How does a binder grip a surface that mixes greasy side chains with charged ones? Burying leucine or isoleucine is rewarding, but stripping water from arginine, lysine or an exposed backbone costs energy unless a polar partner takes its place. That is the problem posed by our target, a DUF559 domain-containing protein from Robertkochia marina.

Target sequence: MWKGANQQTFLKARELRRHTTESESVMKTLLNSNQFKAYKFRYQHPLGIYIVDFYSHRLQLVIEVDGEYHNTKKQIEFDNKRTEFLEYHNLKVIRFSNRMVLNNIKQVELALRSLIENNFPSAL

Starting nanobody, the first lead: QVQLVESGGGLVQAGGSLRLSCAASGFTFPIIFEYWYRQAPGKEREWVAAILAVSGFTEYADSVKGRFTISRDNAKNTVYLQMNSLKPEDTAVYYCYVNNLGDYWGQGTQVTVSA

Predicted complex (target, then binder):
Amino acid sequence: MWKGANQQTFLKARELRRHTTESESVMKTLLNSNQFKAYKFRYQHPLGIYIVDFYSHRLQLVIEVDGEYHNTKKQIEFDNKRTEFLEYHNLKVIRFSNRMVLNNIKQVELALRSLIENNFPSAL
Amino acid sequence: QVQLVESGGGLVQAGGSLRLSCAASGFTFPIIFEYWYRQAPGKEREWVAAILAVSGFTEYADSVKGRFTISRDNAKNTVYLQMNSLKPEDTAVYYCYVNNLGDYWGQGTQVTVSA
């Protein structure tokens, strides 16, 4: 039996896996497509005290589908601390807005292909 | 070292124009997305415009659509914000932002639009 912060993170990760927003569902479909499925992105994956939207261990890459934008000082500081934590653990982060994913999924596809080809060439 | 340096801010009368620049240097990988944000005194920072470097796709906040144009010079690794028909409510510090395997912010450039 486990106790403490890891139990809360685990239970929250399970609950969030059962709740998918429309934009996260569209992204999940893209990441499970033939061109991306080999990178094995995990949905709503726990990493330390954070739950990330998508994580590929093979790429050491986190993909976040955020709300519209960083619009408060608190939100910007929270996102900076989250990114700093992920980078300290040698994880890379890219963020897409819900609007981009829902309305312009082809642009998201192009961005991901470009990012992977130029920053993880051995993964191709 | 990664640097984002904004320039082109200043004082302008309502109805005037300014062109902001953001020069990016020190990135060892291609820039994917570039953004302009702004923050008025006493307000939260808000998104203004975005450009996807690989395709030239652009997107704008409703408050600036039709008046502002984001563009990119790939050879200079520089993004621009052409601001036309400026209004007093456009008065803000304007920030360049890159989300590209991390969060990178410029230091900002002040734009002041007088009535």
């Amino acid at each position: 039996m486990w106790k403490g912060a890891n139990q809360q993170t685990f239970l929250k990760a399970r609950e969030l896996r059962r709740h998918t927003t429309e934009s996260e569902s569209v992204m999940k479909t893209l990441l499970n497509s033939n061109q991306f499925k080999a990178y094995k992105f995990r949905y709503q994956h726990p990493l330390g005290i954070y739950i990330v939207d998508f994580y590929s261990h093979r790429l050491q890459l986190v993909i976040e589908v955020d709300g519209e934008y960083h619009n408060t000082k608190k939100q910007i500081e929270f996102d900076n601390k989250r990114t700093e934590f992920l980078e300290y653990h040698n994880l890379k982060v890219i963020r897409f807005s819900n609007r981009m994913v829902l309305n312009n999924i082809k642009q998201v596809e192009l961005a991901l292909r470009s990012l992977i080809e130029n920053n993880f060439p051995s993964a191709l | 070292q990664v640097q984002l340096v904004e320039s082109g801010g200043g004082l302008v009368q309502a109805g005037g124009s300014l062109r902001l620049s953001c020069a990016a240097s020190g990135f060892t990988f291609p820039i994917i997305f570039e953004y302009w944000y702004r923050q008025a005194p006493g307000k939260e920072r808000e998104w203004v415009a975005a450009i996807l470097a690989v395709s030239g796709f652009t997107e704008y906040a409703d408050s600036v659509k039709g008046r502002f144009t984001i563009s990119r010079d790939n050879a200079k690794n520089t993004v621009y914000l052409q601001m036309n028909s400026l209004k007093p409510e456009d008065t803000a510090v304007y920030y360049c932002y890159v989300n590209n395997l991390g969060d990178y912010w410029g230091q900002g450039t002040q734009v002041t639009v007088s009535a």

All structures here, and all verdicts on whether binding rises, falls or holds, come from computation rather than measurement. Residues are numbered sequentially along each chain, not by an antibody scheme, and replacements are always in the binder.

Problem: G102 in CDR3 makes a backbone hydrogen bond with target V93. What does G102E do?

Solution: The candidate scores below the current lead in the prediction. The glutamate forms a salt bridge with target K92, but presses against the like-charged target E87, and the backbone bond disappears. Those costs probably outweigh the new ion pair.

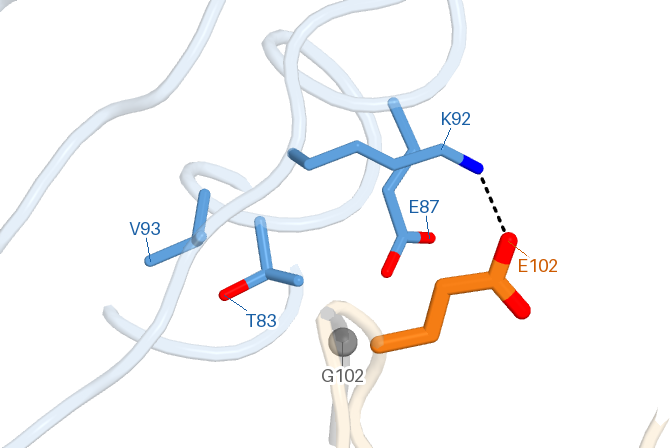
G102E beside target E87, K92 and V93, with the old side chain gray, the new one orange and target residues blue. Each close-up shows one of several predicted models, with close polar atoms joined by dashes; some don't hold up in repeat predictions, and the text doesn't count them.

Problem: I32 in CDR1 rests against target I94, A111 and L115, while G102 bonds to the target V93 backbone. What about I32V/G102E?

Solution: The pair is strongly disfavored by the calculation, which finds no reliable binding arrangement. Valine may compound the glutamate's penalty, but there are no trustworthy contacts to show how.

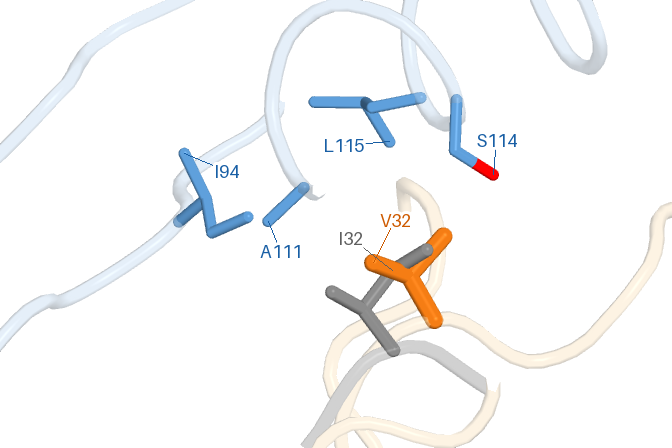
I32V with target I94, A111, S114 and L115.

Problem: L52 in CDR2 touches target Q107 and A111. N99 in CDR3 lies against target R95 and hydrogen-bonds to its backbone. How does L52T/N99R fare?

Solution: It comes out far behind in the prediction, and its placement is uncertain. Threonine offers less nonpolar surface, and arginine brings positive charge toward target R95; either or both could be responsible.

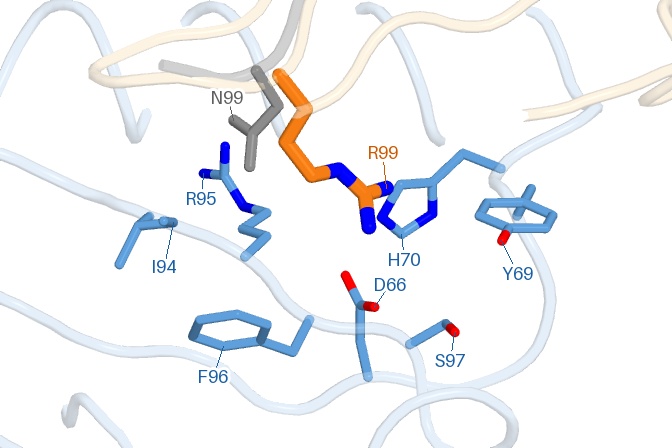
N99R with target residues including I94, R95 and F96.

Problem: E34 in CDR1 has no consistent contact with the target. Does E34P matter?

Solution: It is expected to reduce affinity, and no dependable complex emerges. Proline restricts the backbone and removes an amide hydrogen, so it may distort the support for the neighboring binder residues I32 and F33.

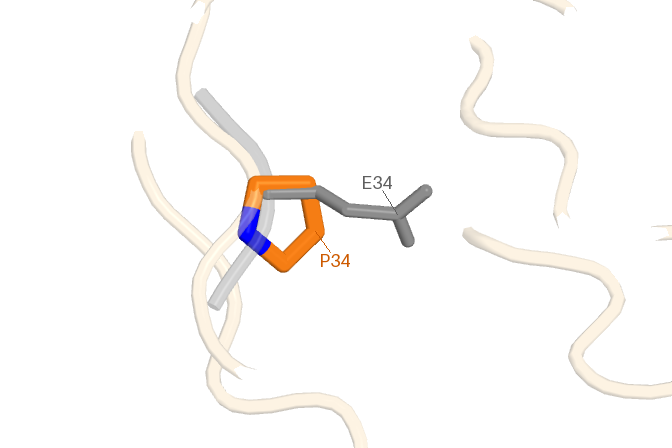
E34P, with no target residue close enough to draw.

Problem: Return to I32 and its contacts with target I94, A111 and L115. What follows from I32A?

Solution: Predicted binding is essentially unchanged, and the starting design remains the lead. Alanine keeps only the contact with target L115, suggesting that the rest of the isoleucine adds little on balance.

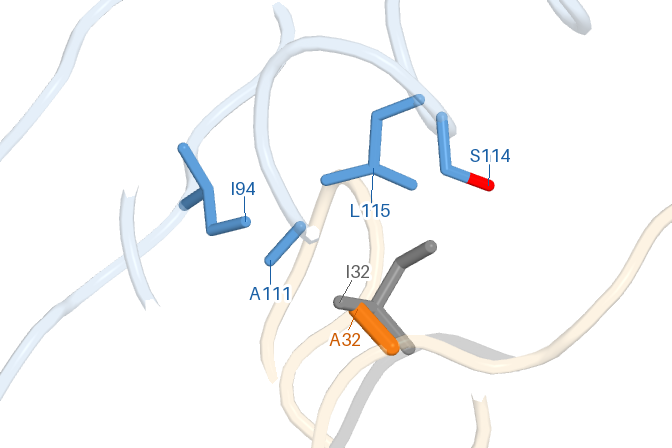
I32A with target I94, A111, S114 and L115.

Problem: P30 in CDR1 leans on target N118. What happens with P30H?

Solution: This candidate is a better predicted binder and becomes the current lead. Histidine still touches target N118, its backbone hydrogen-bonds to target N119, and binder N100 now meets target I94. Replacing proline frees an amide hydrogen and loosens the loop, which may help in this setting.

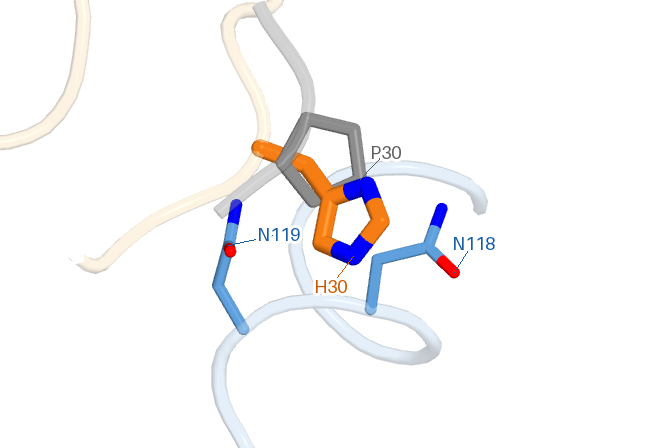
P30H with target N118 and N119.

Problem: Next door, F29 only grazes target N119. What does F29R change?

Solution: The calculation rates it level with the current lead, so it is not kept. Arginine finds no stable partner, binder I32 leaves target A111 and S114, and binder E59 loses its salt bridge to target R99. The phenyl ring was apparently contributing little.

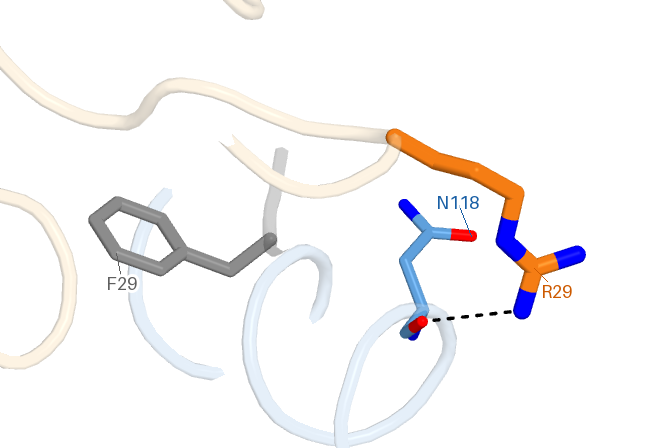
F29R near target N118, with the old binder superimposed on the new pose.

Problem: F29 skims target N119, and N99 contacts target R95 and bonds to its backbone. What of F29R/N99Q?

Solution: The pair is favored by the calculation, and both replacements enter the lead. Glutamine preserves the backbone bond and adds contact with target I94. Arginine touches target N119, though near the positive target K92, while binder H30 loses its hydrogen bond. Since F29R alone was neutral, the longer amide is the likelier contributor, although it may depend on its partner.

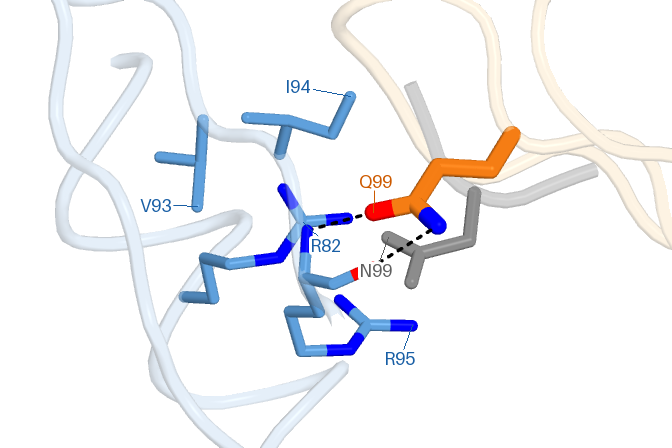
N99Q with target R82, V93, I94 and R95.

Problem: Q99 touches target I94 and R95, bonding to the latter's backbone. L101 nestles among target K92, L115, N119 and F120. How does Q99M/L101F compare?

Solution: Predicted affinity drops sharply. Methionine lies along target V93, I94 and R95 but cannot supply the amide's hydrogen bond. Phenylalanine gains target L61 and a backbone bond to target V93, yet loses target F120. The missing amide, the bulkier ring or both may be at fault.

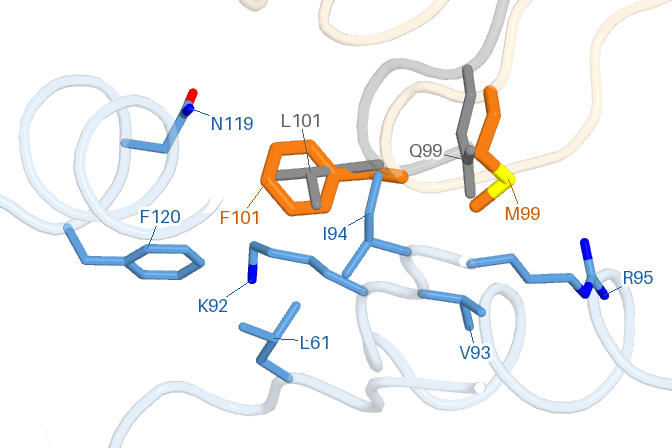
Q99M/L101F with target residues including L61, V93, R95 and F120.

Problem: Starting again from Q99, with its hold on target I94 and the R95 backbone, what does Q99Y do?

Solution: It comes out behind in the prediction. Tyrosine hydrogen-bonds to target T83 and R95, but binder D103 loses its salt bridge to target R95, and binder W47 and E59 pull away from target R99. The ring seems to fit only at the expense of other contacts.

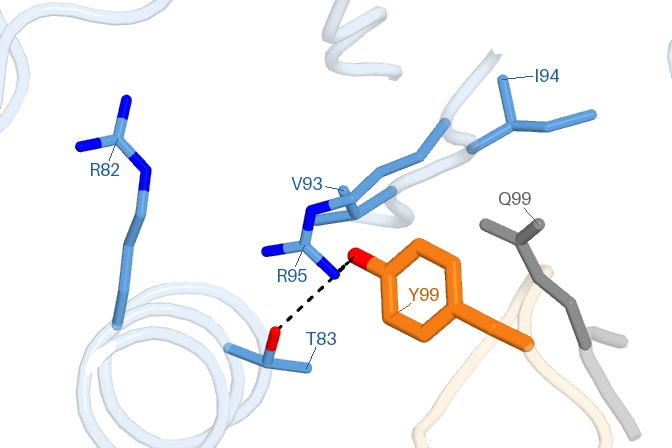
Q99Y with target T83, V93, I94 and R95.

Problem: Y97, at the base of CDR3, hydrogen-bonds to target R95. What should we expect from Y97R?

Solution: The replacement is expected to enhance affinity and joins the lead. Arginine itself hardly meets target R95. Elsewhere, binder Y37 gains target Y69, and binder L101 gains target I94 and a backbone bond with target V93, while binder R29 leaves target N119. The benefit may be indirect, through better seating of CDR3.

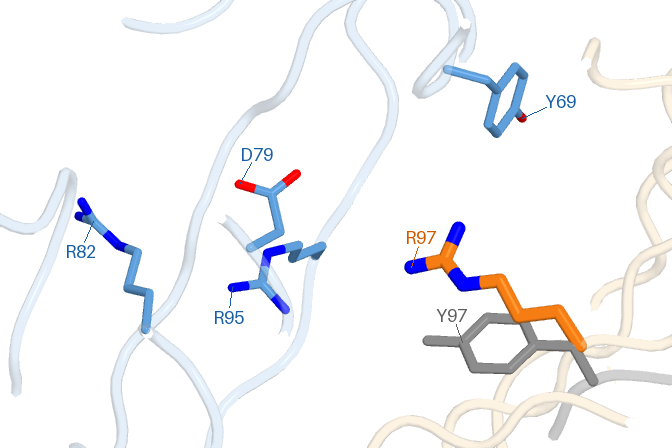
Y97R with target Y69, D79, R82 and R95.

Problem: I32 now touches target I94 and L115. What about its isomer, in I32L?

Solution: This is a poorer predicted binder. Leucine adds target A111, but binder F33 trades target I94 for A111, and binder Y37 loses target Y69. Since alanine was tolerated earlier, leucine's shape probably disturbs its neighbors more than a small side chain does.

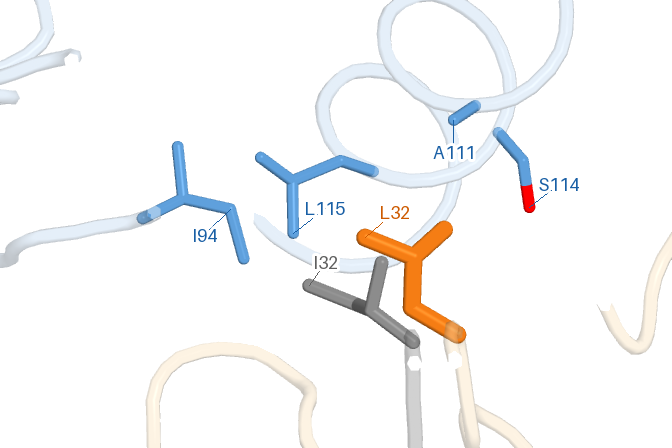
I32L with target I94, A111, S114 and L115.

Problem: R29 lies against target K92, although both are positive. How does R29W fare?

Solution: The calculation puts it far below the current lead. Tryptophan merely brushes target N119, and binder F33, Y37 and Q99 lose their packing against target I94, Y69 and R95, respectively. Phenylalanine and arginine were interchangeable earlier, so the larger ring system may be the trouble.

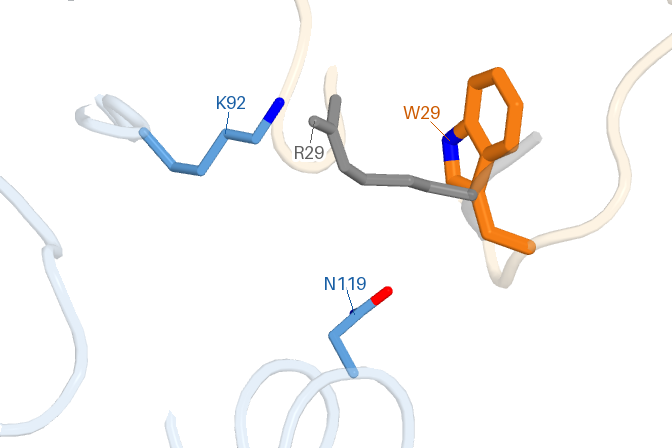
R29W with target K92 and N119.

Problem: L52 covers target Q107 and A111. What does L52S do?

Solution: It is disfavored by the calculation. Serine scarcely reaches target Q107, while binder F33 picks up target Q107 and A111 and gives up target I94. Leucine probably fills a space against this helix that a small polar residue cannot, consistent with the earlier candidate carrying threonine.

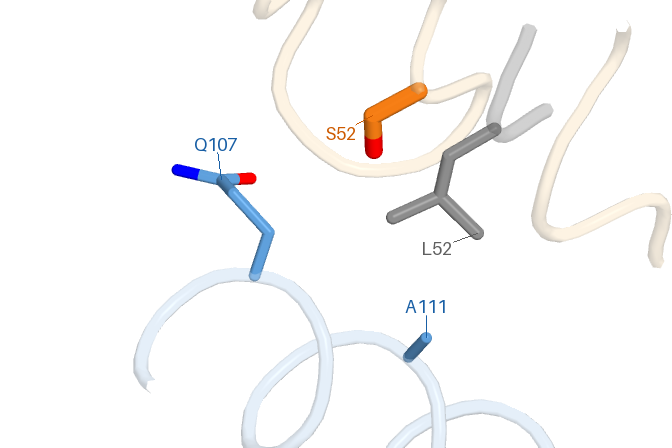
L52S with target Q107 and A111.

Problem: H30 rests on target N118. What is the effect of H30Q?

Solution: The two designs roughly tie in the prediction, so histidine stays. Glutamine hydrogen-bonds to target N118, but such a bond may do little more than replace one to water.

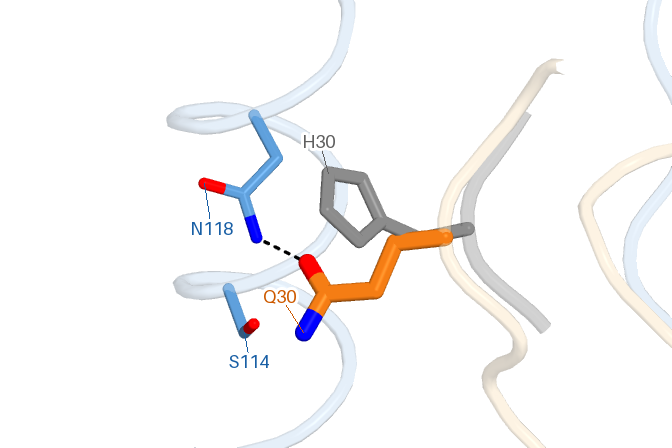
H30Q with target S114 and N118.

Problem: F57 in CDR2 sits against target M100, N104 and Q107. How does F57L compare?

Solution: A large loss of affinity is predicted. Leucine touches the same residues, so its partners alone do not explain the result. Binder Y37 loses target Y69 and binder W47 loses target R99, although binder E44 and E46 find new contacts. The broad, flat ring may help set the angle of the whole nanobody.

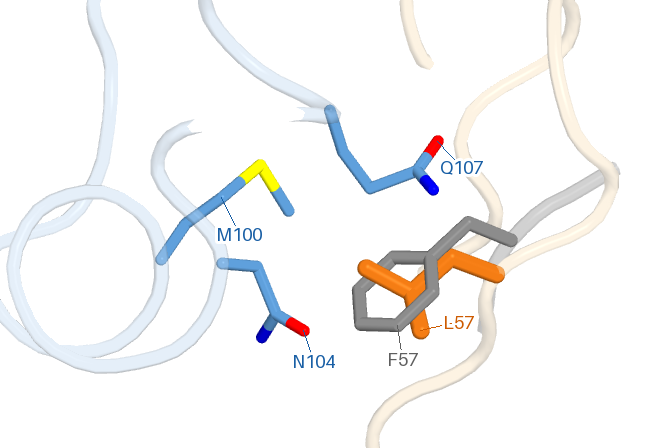
F57L with target M100, N104 and Q107.

Problem: H30 contacts target N118, as the original proline did. What happens on reverting with H30P?

Solution: Predicted binding holds about steady, and the lead is unchanged. Proline again touches target N118. Histidine's earlier advantage seems to have depended on context, fitting the loss of its backbone hydrogen bond along the way.

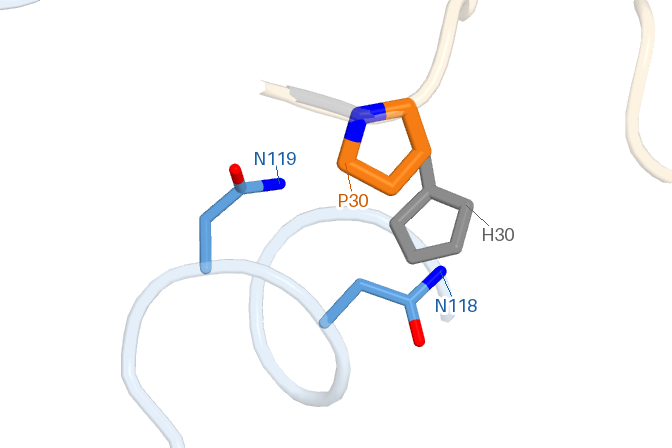
H30P with target N118 and N119.

The best design carries F29R/P30H/Y97R/N99Q. It comes out far ahead of the start in the prediction, with a confidently modelled interface.

Final sequence: QVQLVESGGGLVQAGGSLRLSCAASGFTRHIIFEYWYRQAPGKEREWVAAILAVSGFTEYADSVKGRFTISRDNAKNTVYLQMNSLKPEDTAVYYCRVQNLGDYWGQGTQVTVSA

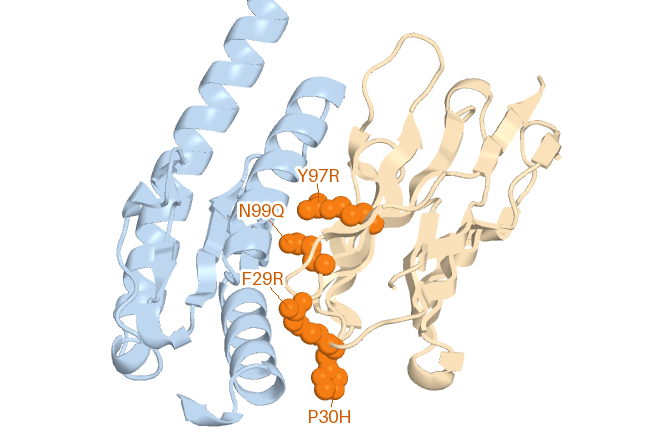
The final complex, with the target pale blue, the binder pale orange and the side chains that differ from the start as orange spheres.

What, then, does this target want? Along its K92–R95 strand, the predictions favor backbone hydrogen bonds and modestly sized side chains: glutamine at binder position 99, leucine at 101 and glycine at 102, with D103 paired to target R95. Arginine is preferred to tyrosine at binder position 97, for reasons that remain uncertain.

Against the target's helices, they favor an aromatic ring at binder position 57 and leucine at 52. Binder F33 on target I94, F96 and M100, and binder Y37 and W47 on target Y69, complete the modelled core, though these were never varied. Binder position 32 accepts isoleucine or alanine, and position 30 is permissive in the final design.

The predictions argue against an acid near target E87, proline at binder position 34, leucine at 32, tyrosine at 99 and tryptophan at 29. Above all, they discourage gaining a local contact at the price of unseating the rest of the interface.